# Binding a galectin along the edge of its sheet

An exposed β-strand poses a double chemical problem. Its backbone offers hydrogen bonds that need a precisely aligned partner, while the side chains around it mix greasy surfaces with charges that are comfortable in water. Our target, a galectin from the family of β-galactoside-binding proteins, presents such an edge to a 66-residue minibinder.

Every structure and binding effect here is a computational prediction, with nothing measured.

Target sequence: VSFEISNMEMKLGETLKLKGQIQDNRFAINLGRGPDELSLHFNPRFNESVIVCNSKEAGCWGQEHRDDHMCFSQGADVKFTVTFQSEEFKVTLPDGYQLTFPNRLDHSHLSYLSVRGLHISAFKLK

Starting binder: GPLTIILKGTDKKAYREYFFALLKSLRRLIKDEEELKEAKKEFLEILDAAEEGEPVEITIKFYNHQ

Computed backbone of the complex, before any changes:
Amino acid sequence: VSFEISNMEMKLGETLKLKGQIQDNRFAINLGRGPDELSLHFNPRFNESVIVCNSKEAGCWGQEHRDDHMCFSQGADVKFTVTFQSEEFKVTLPDGYQLTFPNRLDHSHLSYLSVRGLHISAFKLK
Amino acid sequence: GPLTIILKGTDKKAYREYFFALLKSLRRLIKDEEELKEAKKEFLEILDAAEEGEPVEITIKFYNHQ
């Protein structure tokens, strides 16, 4: 199951916790204000052995950040967290490694979440 | 605008578990108990009508939210 939530609220300091099973050669978590305004696009790619992060503003992608710390296995169950902070997003990977991505759009409230390529078994926003 | 949840999938058991987990996570934003009851009823009706393995897209909206 994939999903999209609009007009939700995620404030600074809040954490999104996800559990799921990876279904494809990549998956993505998108956080922002809509499909064309993403403060965080978190995109592990197994065929490239890289985690790609980016932002999207007015439908245009920004400059990619790439992190080679791939601790996800295709087809595996995964658990990770995303924390929304004023200067950055902090993603805690299953092995405890923390990836950061700058809050380029400088929003203090997010209203949009979508998940693709991941069969979610648990979702928590706190 | 209304809080809008769009779910897509083919696994009815996972779908049901996932929807209720999402509602629990979003409970602080969904204030209207009657709207919550109707959303659960609508979701279950659509899901129960779907054939197992059939692609299903369900949209649920909450107008009284924060």
């Amino acid at each position: 199951v994939s999903f999209e939530i609009s007009n939700m609220e995620m404030k600074l300091g809040e954490t999104l916790k996800l559990k799921g099973q990876i279904q494809d050669n990549r998956f993505a978590i998108n956080l922002g204000r809509g499909p064309d305004e993403l403060s965080l696009h978190f995109n592990p790619r197994f065929n490239e052995s890289v985690i790609v992060c980016n932002s999207k503003e007015a439908g245009c992608w920004g400059q990619e950040h790439r992190d080679d710390h791939m601790c996800f296995s295709q087809g595996a169950d995964v658990k990770f967290t995303v924390t929304f902070q004023s200067e950055e997003f902090k993603v805690t990977l299953p092995d405890g490694y923390q990836l950061t991505f700058p809050n380029r759009l400088d929003h203090s409230h997010l209203s949009y979440l979508s998940v693709r390529g991941l069969h979610i078994s648990a979702f928590k926003l706190k | 605008g209304p809080l809008t949840i769009i779910l897509k999938g083919t696994d009815k058991k996972a779908y049901r578990e996932y929807f209720f987990a999402l509602l629990k996570s979003l409970r602080r934003l969904i204030k209207d108990e009657e709207e919550l009851k109707e959303a659960k009823k609508e979701f279950l009706e659509i899901l129960d009508a779907a054939e197992e393995g059939e692609p299903v897209e369900i949209t649920i909206k909450f107008y009284n939210h924060q």

The binder's first strand pairs with target Ser2, Glu4 and Ser6, while its first helix covers target Phe3, Ile5, Ile120 and Phe123. Each round mutates the template, meaning the best binder so far. Residues belong to the binder unless marked as the target's.

## Round 1: p.Lys8Arg

Q: Lys8 pairs backbones with target Ser2. Is p.Lys8Arg likely to harm binding?

A: No, it is likely neutral, and the template stays. Arg8 keeps the pairing and adds a salt bridge to target Glu4, perhaps too exposed to water to count for much.

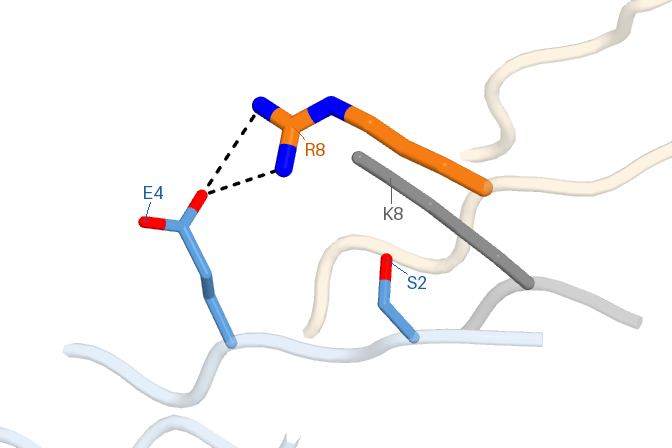
p.Lys8Arg beside target Ser2 and Glu4, with the old side chain gray, the new one orange and target residues blue. Here and below, any dashes link polar atoms that lie close in one sampled model; only those that persist from model to model count as bonds in the text.

## Round 2: p.Ser25Gly

Q: In the helix, Ser25 touches target Phe123 and hydrogen-bonds to its backbone. What happens to binding with p.Ser25Gly?

A: It probably improves, and this becomes the template. Gly25 bonds backbone to backbone with target Leu125, and Tyr18 gains hydrogen bonds to target Val1 and Leu118. Losing the side chain may let the helix settle closer.

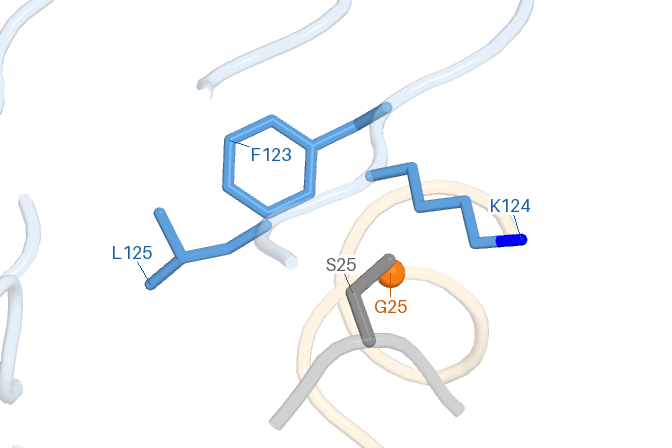
p.Ser25Gly beside target Phe123, Lys124 and Leu125.

## Round 3: p.Lys8Arg + p.Ala21Ile

Q: Lys8 pairs with target Ser2, and helical Ala21 grazes target Ser121 and Phe123. With p.Lys8Arg + p.Ala21Ile, is binding tightened or loosened?

A: Tightened, the prediction says, and both join the template. Arg8 bridges to target Glu4, while Ile21 covers target Ile120, Ser121 and Ala122. Since arginine alone looks neutral in round 1, isoleucine's added nonpolar surface is the likelier cause.

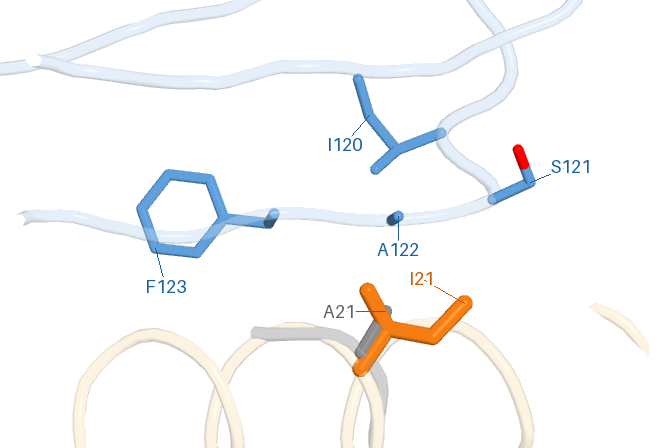
p.Ala21Ile with target Ile120 through Phe123.

## Round 4: p.Thr4Tyr + p.Leu26Tyr

Q: Strand residue Thr4 pairs with target Ser6, and helical Leu26 rests against target Ile5 and Phe123. Will p.Thr4Tyr + p.Leu26Tyr let the binder engage more strongly?

A: No, far less strongly by prediction. The binder cannot be placed reliably, so no contacts explain the loss, though crowding by the rings is plausible.

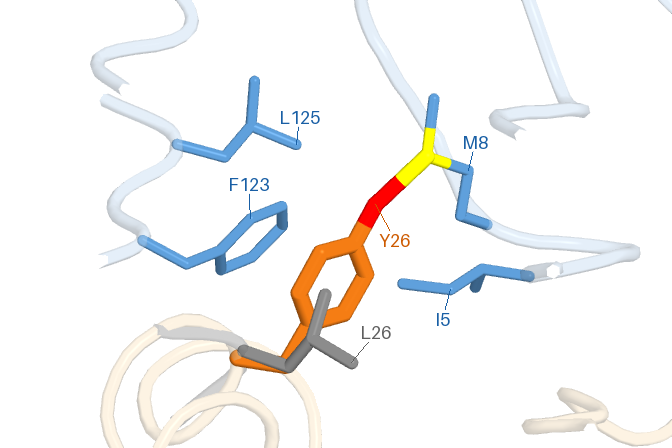
p.Leu26Tyr with target Ile5, Met8, Phe123 and Leu125.

## Round 5: p.Ile21Met

Q: Ile21 lies across target Ile120, Ser121 and Ala122. Does p.Ile21Met leave affinity intact?

A: Yes, predicted affinity holds, and Ile21 stays. Methionine also reaches target Phe123, while Tyr18 loses its bond to target Val1. Either hydrophobic side chain seems adequate.

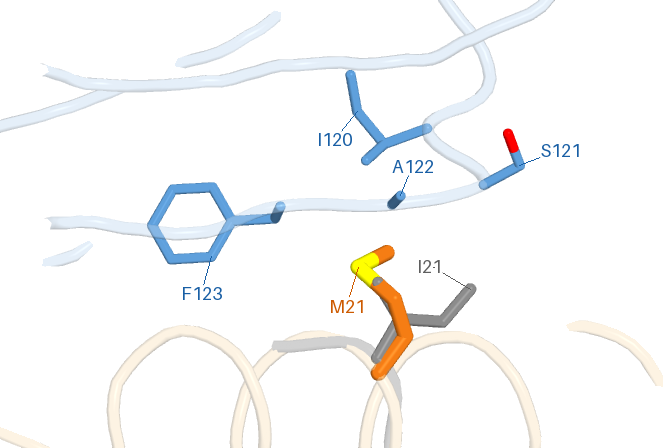
p.Ile21Met with target Ile120 through Phe123.

## Round 6: p.Leu3Phe + p.Asp11Ile

Q: Strand residue Leu3 contacts target Ile5, Asn7 and Met8, and loop residue Asp11 brushes target Val1. Is p.Leu3Phe + p.Asp11Ile worse at binding than the template?

A: Yes, it is modelled as worse. Phe3 loses target Asn7, and Ile11 finds no lasting partner. An ill-fitting ring or an exposed greasy residue could be responsible.

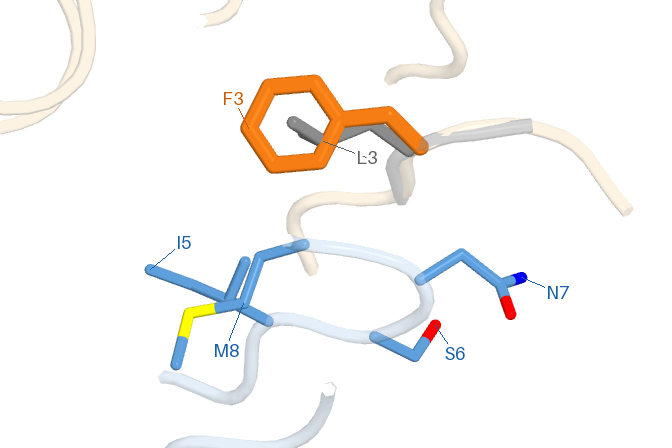
p.Leu3Phe with target Ile5 through Met8.

## Round 7: p.Ile21Thr + p.Gly25Val + p.Leu29Asn

Q: Along the helix, Ile21 covers target Ile120 through Ala122, Gly25 bonds to target Leu125, and Leu29 meets target Met8. Is p.Ile21Thr + p.Gly25Val + p.Leu29Asn likely to harm binding?

A: Yes, likely severely. Thr21 keeps only target Ala122, Asn29 disengages, and Val25 presses against target Phe123 through Leu125. Lost hydrophobic coverage and a propped-up helix may both contribute.

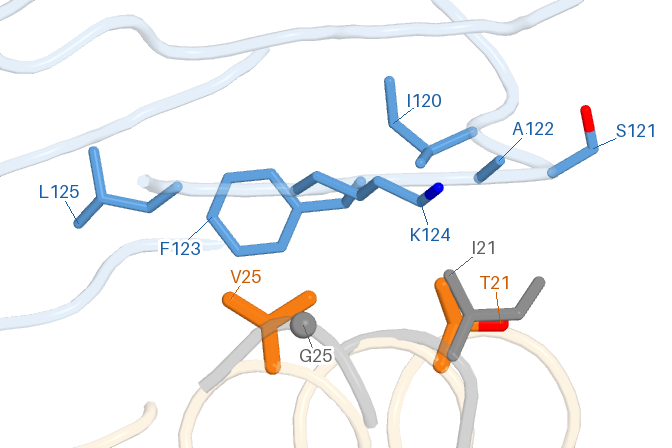
p.Ile21Thr + p.Gly25Val with target Ile120 through Leu125.

## Round 8: p.Leu3Tyr + p.Tyr18Asp

Q: Leu3 touches target Ile5, Asn7 and Met8. Helical Tyr18 lies against target Val1, Phe3, His119 and Ile120, hydrogen-bonding to nearby backbone. What happens with p.Leu3Tyr + p.Tyr18Asp?

A: Binding probably deteriorates sharply. Tyr3 loses target Ile5, while Asp18 bonds to target His119 but gives up target Phe3 and the backbone bonds. A charge beside this greasy patch may be costly, though neither mutation is isolated.

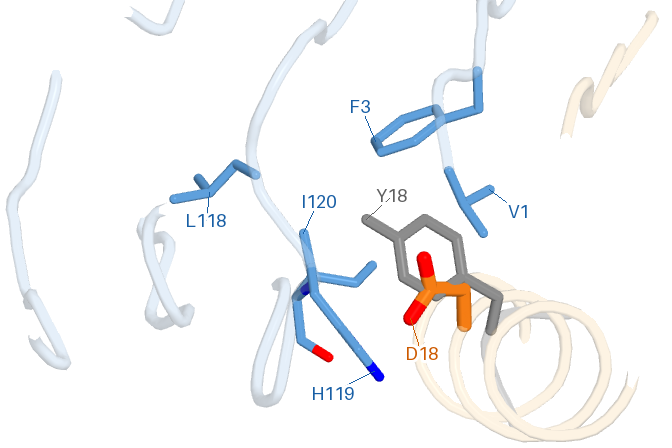
p.Tyr18Asp with target Val1, Phe3, His119 and Ile120.

## Round 9: p.Thr4Ser + p.Leu26Met

Q: Thr4 pairs with target Ser6, and Leu26 contacts target Ile5 and Phe123. Does p.Thr4Ser + p.Leu26Met tighten or loosen binding?

A: Seemingly neither in the model, so the template stands. Both replacements keep those contacts, presumably because serine supplies the same backbone and methionine a similar greasy surface.

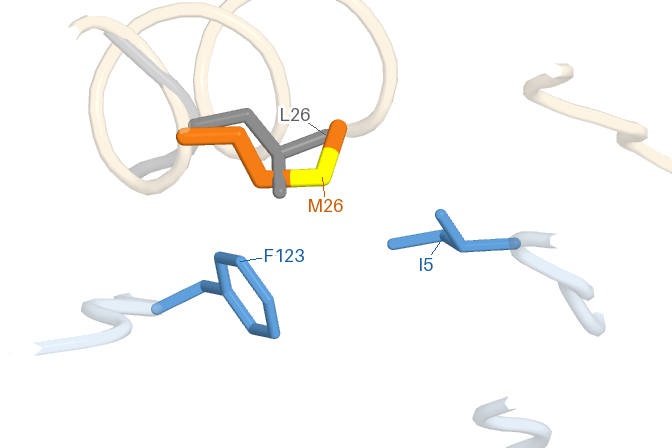
p.Leu26Met with target Ile5 and Phe123.

## Round 10: p.Tyr18Thr

Q: Besides covering the patch around target Phe3, Tyr18 bonds to the backbone of target Val1, Leu118 and Ile120. Will p.Tyr18Thr let the binder engage more strongly?

A: Yes, stronger binding is predicted, and Thr18 enters the template. Those bonds vanish, but contacts with target Val1, Phe3 and Ile120 survive, and Glu17 now hydrogen-bonds to target His119. A compact, uncharged residue may seat the helix better.

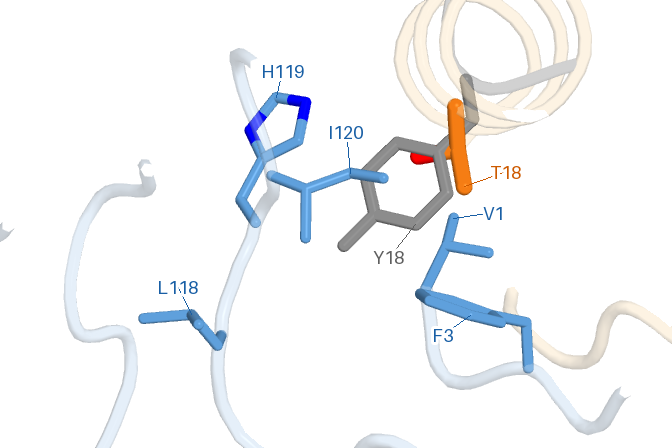
p.Tyr18Thr with target Val1, Phe3, His119 and Ile120.

## Round 11: p.Leu7Pro + p.Ala14Ile + p.Arg28Leu

Q: Strand residue Leu7 and helical Ala14 touch target Val1, while Arg28 forms a salt bridge with target Glu14. Does p.Leu7Pro + p.Ala14Ile + p.Arg28Leu leave affinity intact?

A: No, computed affinity drops steeply. Pro7 only skims target Ser2 and Phe3, Ile14 shifts to target His119, and the bridge disappears. Proline, lacking a backbone NH, may also disrupt the binder's sheet.

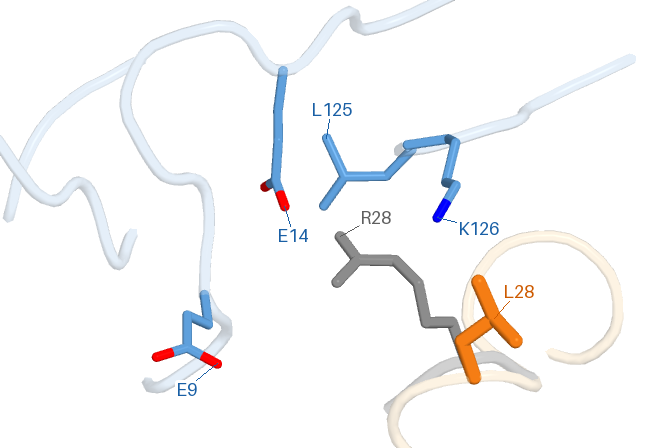
p.Arg28Leu with target Glu9, Glu14, Leu125 and Lys126.

## Round 12: p.Ile6Ala + p.Leu22Phe + p.His65Met

Q: Ile6 pairs with target Glu4, helical Leu22 nestles among target Phe3, Ile120 and Phe123, and loop residue His65 grazes target Asn7. Is p.Ile6Ala + p.Leu22Phe + p.His65Met worse than the template?

A: Yes, predicted binding is far worse. Ala6 keeps its pairing, Met65 is disengaged, and Phe22 adds target Ile5, which Leu3 loses. The ring may displace its neighbours, or alanine may weaken the strand.

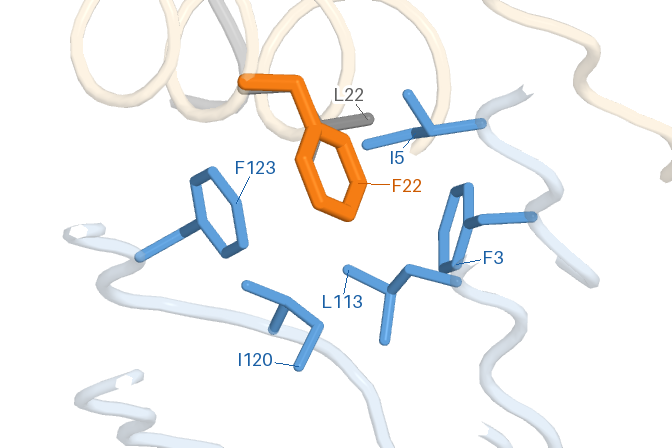
p.Leu22Phe with target Phe3, Ile5, Leu113, Ile120 and Phe123.

## Round 13: p.Pro2Thr + p.Leu22Phe

Q: Loop residue Pro2 hydrogen-bonds through its backbone to target Asn7, and Leu22 meets target Phe3, Ile120 and Phe123. Is p.Pro2Thr + p.Leu22Phe likely to harm binding?

A: Yes, likely harmful. Thr2 loses the bond, and Phe22 trades target Ile120 for target Ile5. Suspicion again falls on the ring's bulk, though Phe22 is not tested alone.

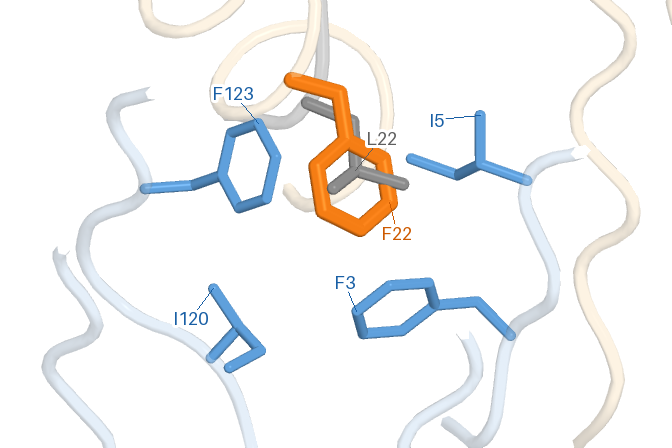
p.Leu22Phe with target Phe3, Ile5, Ile120 and Phe123.

## Round 14: p.Ile6Arg

Q: Ile6 pairs backbones with target Glu4. What happens when the binder carries p.Ile6Arg?

A: Binding probably stays level, and Ile6 remains. Arg6 forms a salt bridge with target Glu4 as Arg8 loses its own, apparently an even exchange.

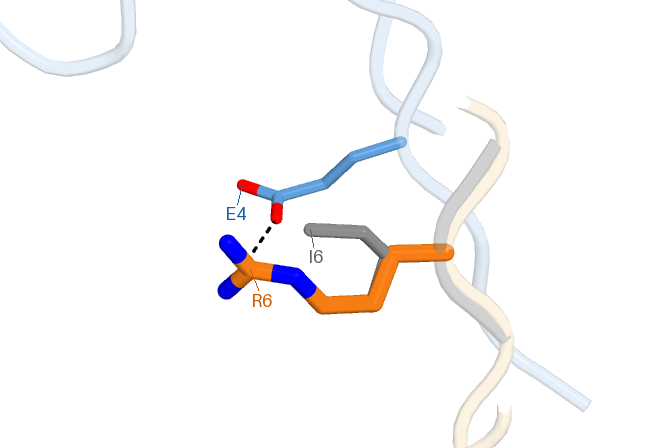
p.Ile6Arg beside target Glu4.

## Round 15: p.Leu3Ser + p.Ala14Glu + p.Leu26Val

Q: Leu3 and Leu26 both touch target Ile5, among other residues, and Ala14 meets target Val1. With p.Leu3Ser + p.Ala14Glu + p.Leu26Val, is binding tightened or loosened?

A: Loosened, by the look of the model. Ser3 hydrogen-bonds to target Asn7, and binder Glu14 to target Val1 and Gln23, but neither Ser3 nor Val26 reaches target Ile5. The polar gains seem not to repay the lost packing.

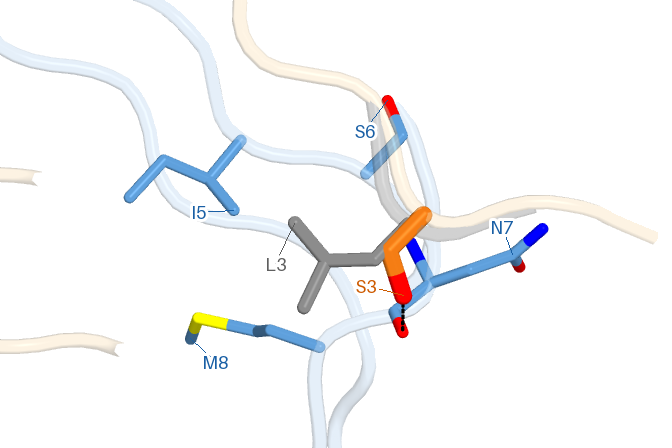
p.Leu3Ser with target Ile5 through Met8.

## Round 16: p.Leu7Tyr + p.Leu22Arg + p.Arg28Asn

Q: Leu7 touches target Val1, Leu22 sits between target Phe3 and Phe123, and Arg28 bridges to target Glu14. Will p.Leu7Tyr + p.Leu22Arg + p.Arg28Asn strengthen engagement?

A: No, much weaker binding is expected. Tyr7 moves to target Phe3, while Arg22 and Asn28 bond to the backbone of target Ile120 and Leu125, respectively. Losing both central packing and the salt bridge is a plausible cause.

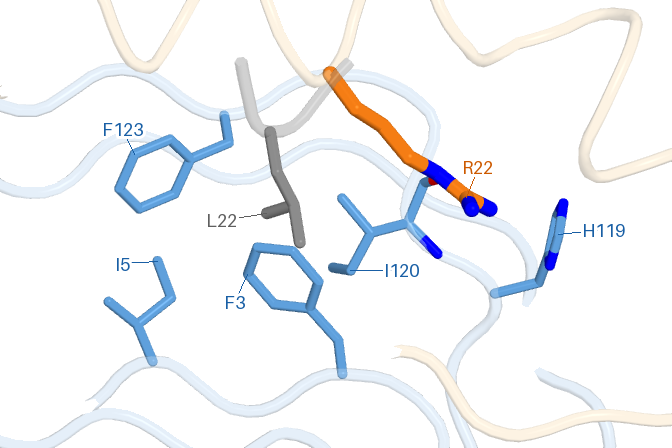
p.Leu22Arg with target Phe3, Ile5, Ile120 and Phe123.

## Round 17: p.Asp11Tyr + p.Leu22Ile

Q: Asp11 brushes target Val1, and Leu22 contacts target Phe3, Ile120 and Phe123. Does p.Asp11Tyr + p.Leu22Ile leave affinity intact?

A: Yes, predicted affinity is intact, and the template is unchanged. Tyr11 has no stable partner, and Ile22 settles on target Phe3 and Ile5, suggesting that a similarly sized aliphatic residue can serve.

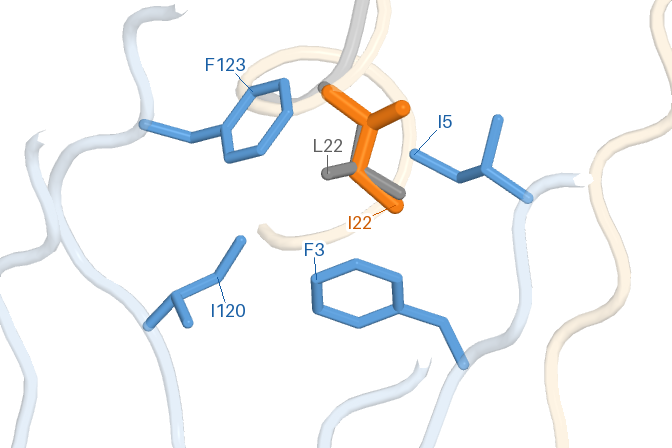
p.Leu22Ile with target Phe3, Ile5, Ile120 and Phe123.

## Round 18: p.Thr10Ser + p.Tyr15Ile + p.Ile30Leu

Q: Loop residues Thr10 and Ile30 make no consistent contact, while helical Tyr15 leans on target Val1. Is p.Thr10Ser + p.Tyr15Ile + p.Ile30Leu worse than the template?

A: No, predicted binding is better, and all three are kept. Ile15 still meets target Val1, and both loop residues stay disengaged. Leu22 gains target Ile5 while Leu7 loses target Val1. These shifts do not clearly explain the gain.

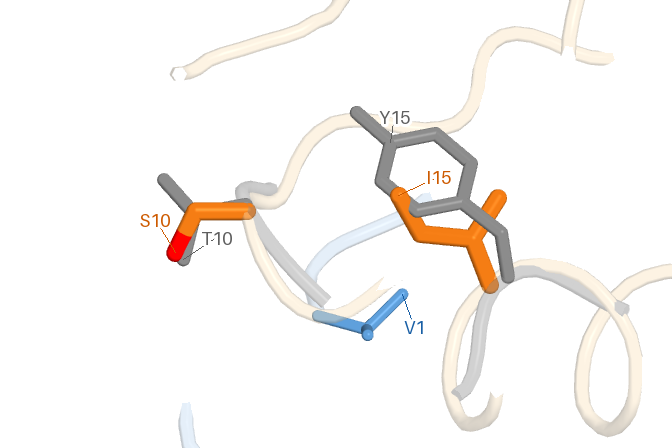
p.Tyr15Ile + p.Thr10Ser with target Val1.

## The resulting design

The best design carries p.Lys8Arg + p.Thr10Ser + p.Tyr15Ile + p.Tyr18Thr + p.Ala21Ile + p.Ser25Gly + p.Ile30Leu. Its interface is confidently modelled, and its predicted binding is far better than the starting binder's.

Final binder: GPLTIILRGSDKKAIRETFFILLKGLRRLLKDEEELKEAKKEFLEILDAAEEGEPVEITIKFYNHQ

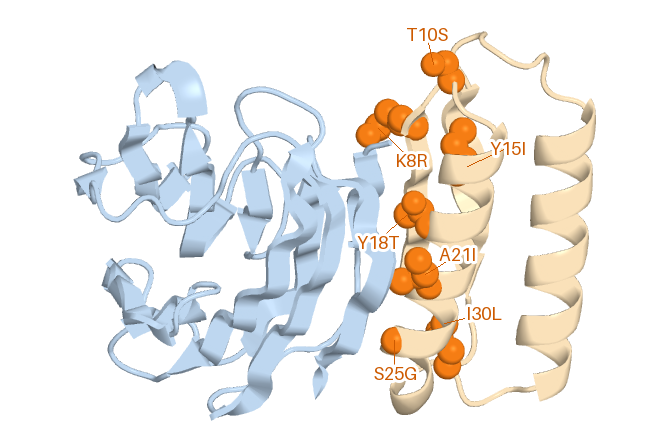
The final complex, with the target pale blue, the binder pale orange and side chains that differ from the start as orange spheres.

## What this galectin wants

The predictions favor a strand whose positions 4, 6 and 8 pair with target Ser6, Glu4 and Ser2. Because backbone does that work, their side chains have some freedom. Nearby, leucine at 3 covers target Ile5 and Met8.

On the helix, they favor compact threonine at 18, isoleucine or methionine at 21, leucine or isoleucine at 22, glycine at 25, and leucine or methionine at 26. At its end, the best design retains Leu29 against target Met8 and Arg28 opposite target Glu14.

The warnings come from combined mutations and are less certain. Avoid aromatic rings at 3, 22 and 26, charges at 18 and 22, bulk at 25, and proline within the strand. Across these predictions, extra polar contacts are a poor substitute for well-fitted hydrophobic ones.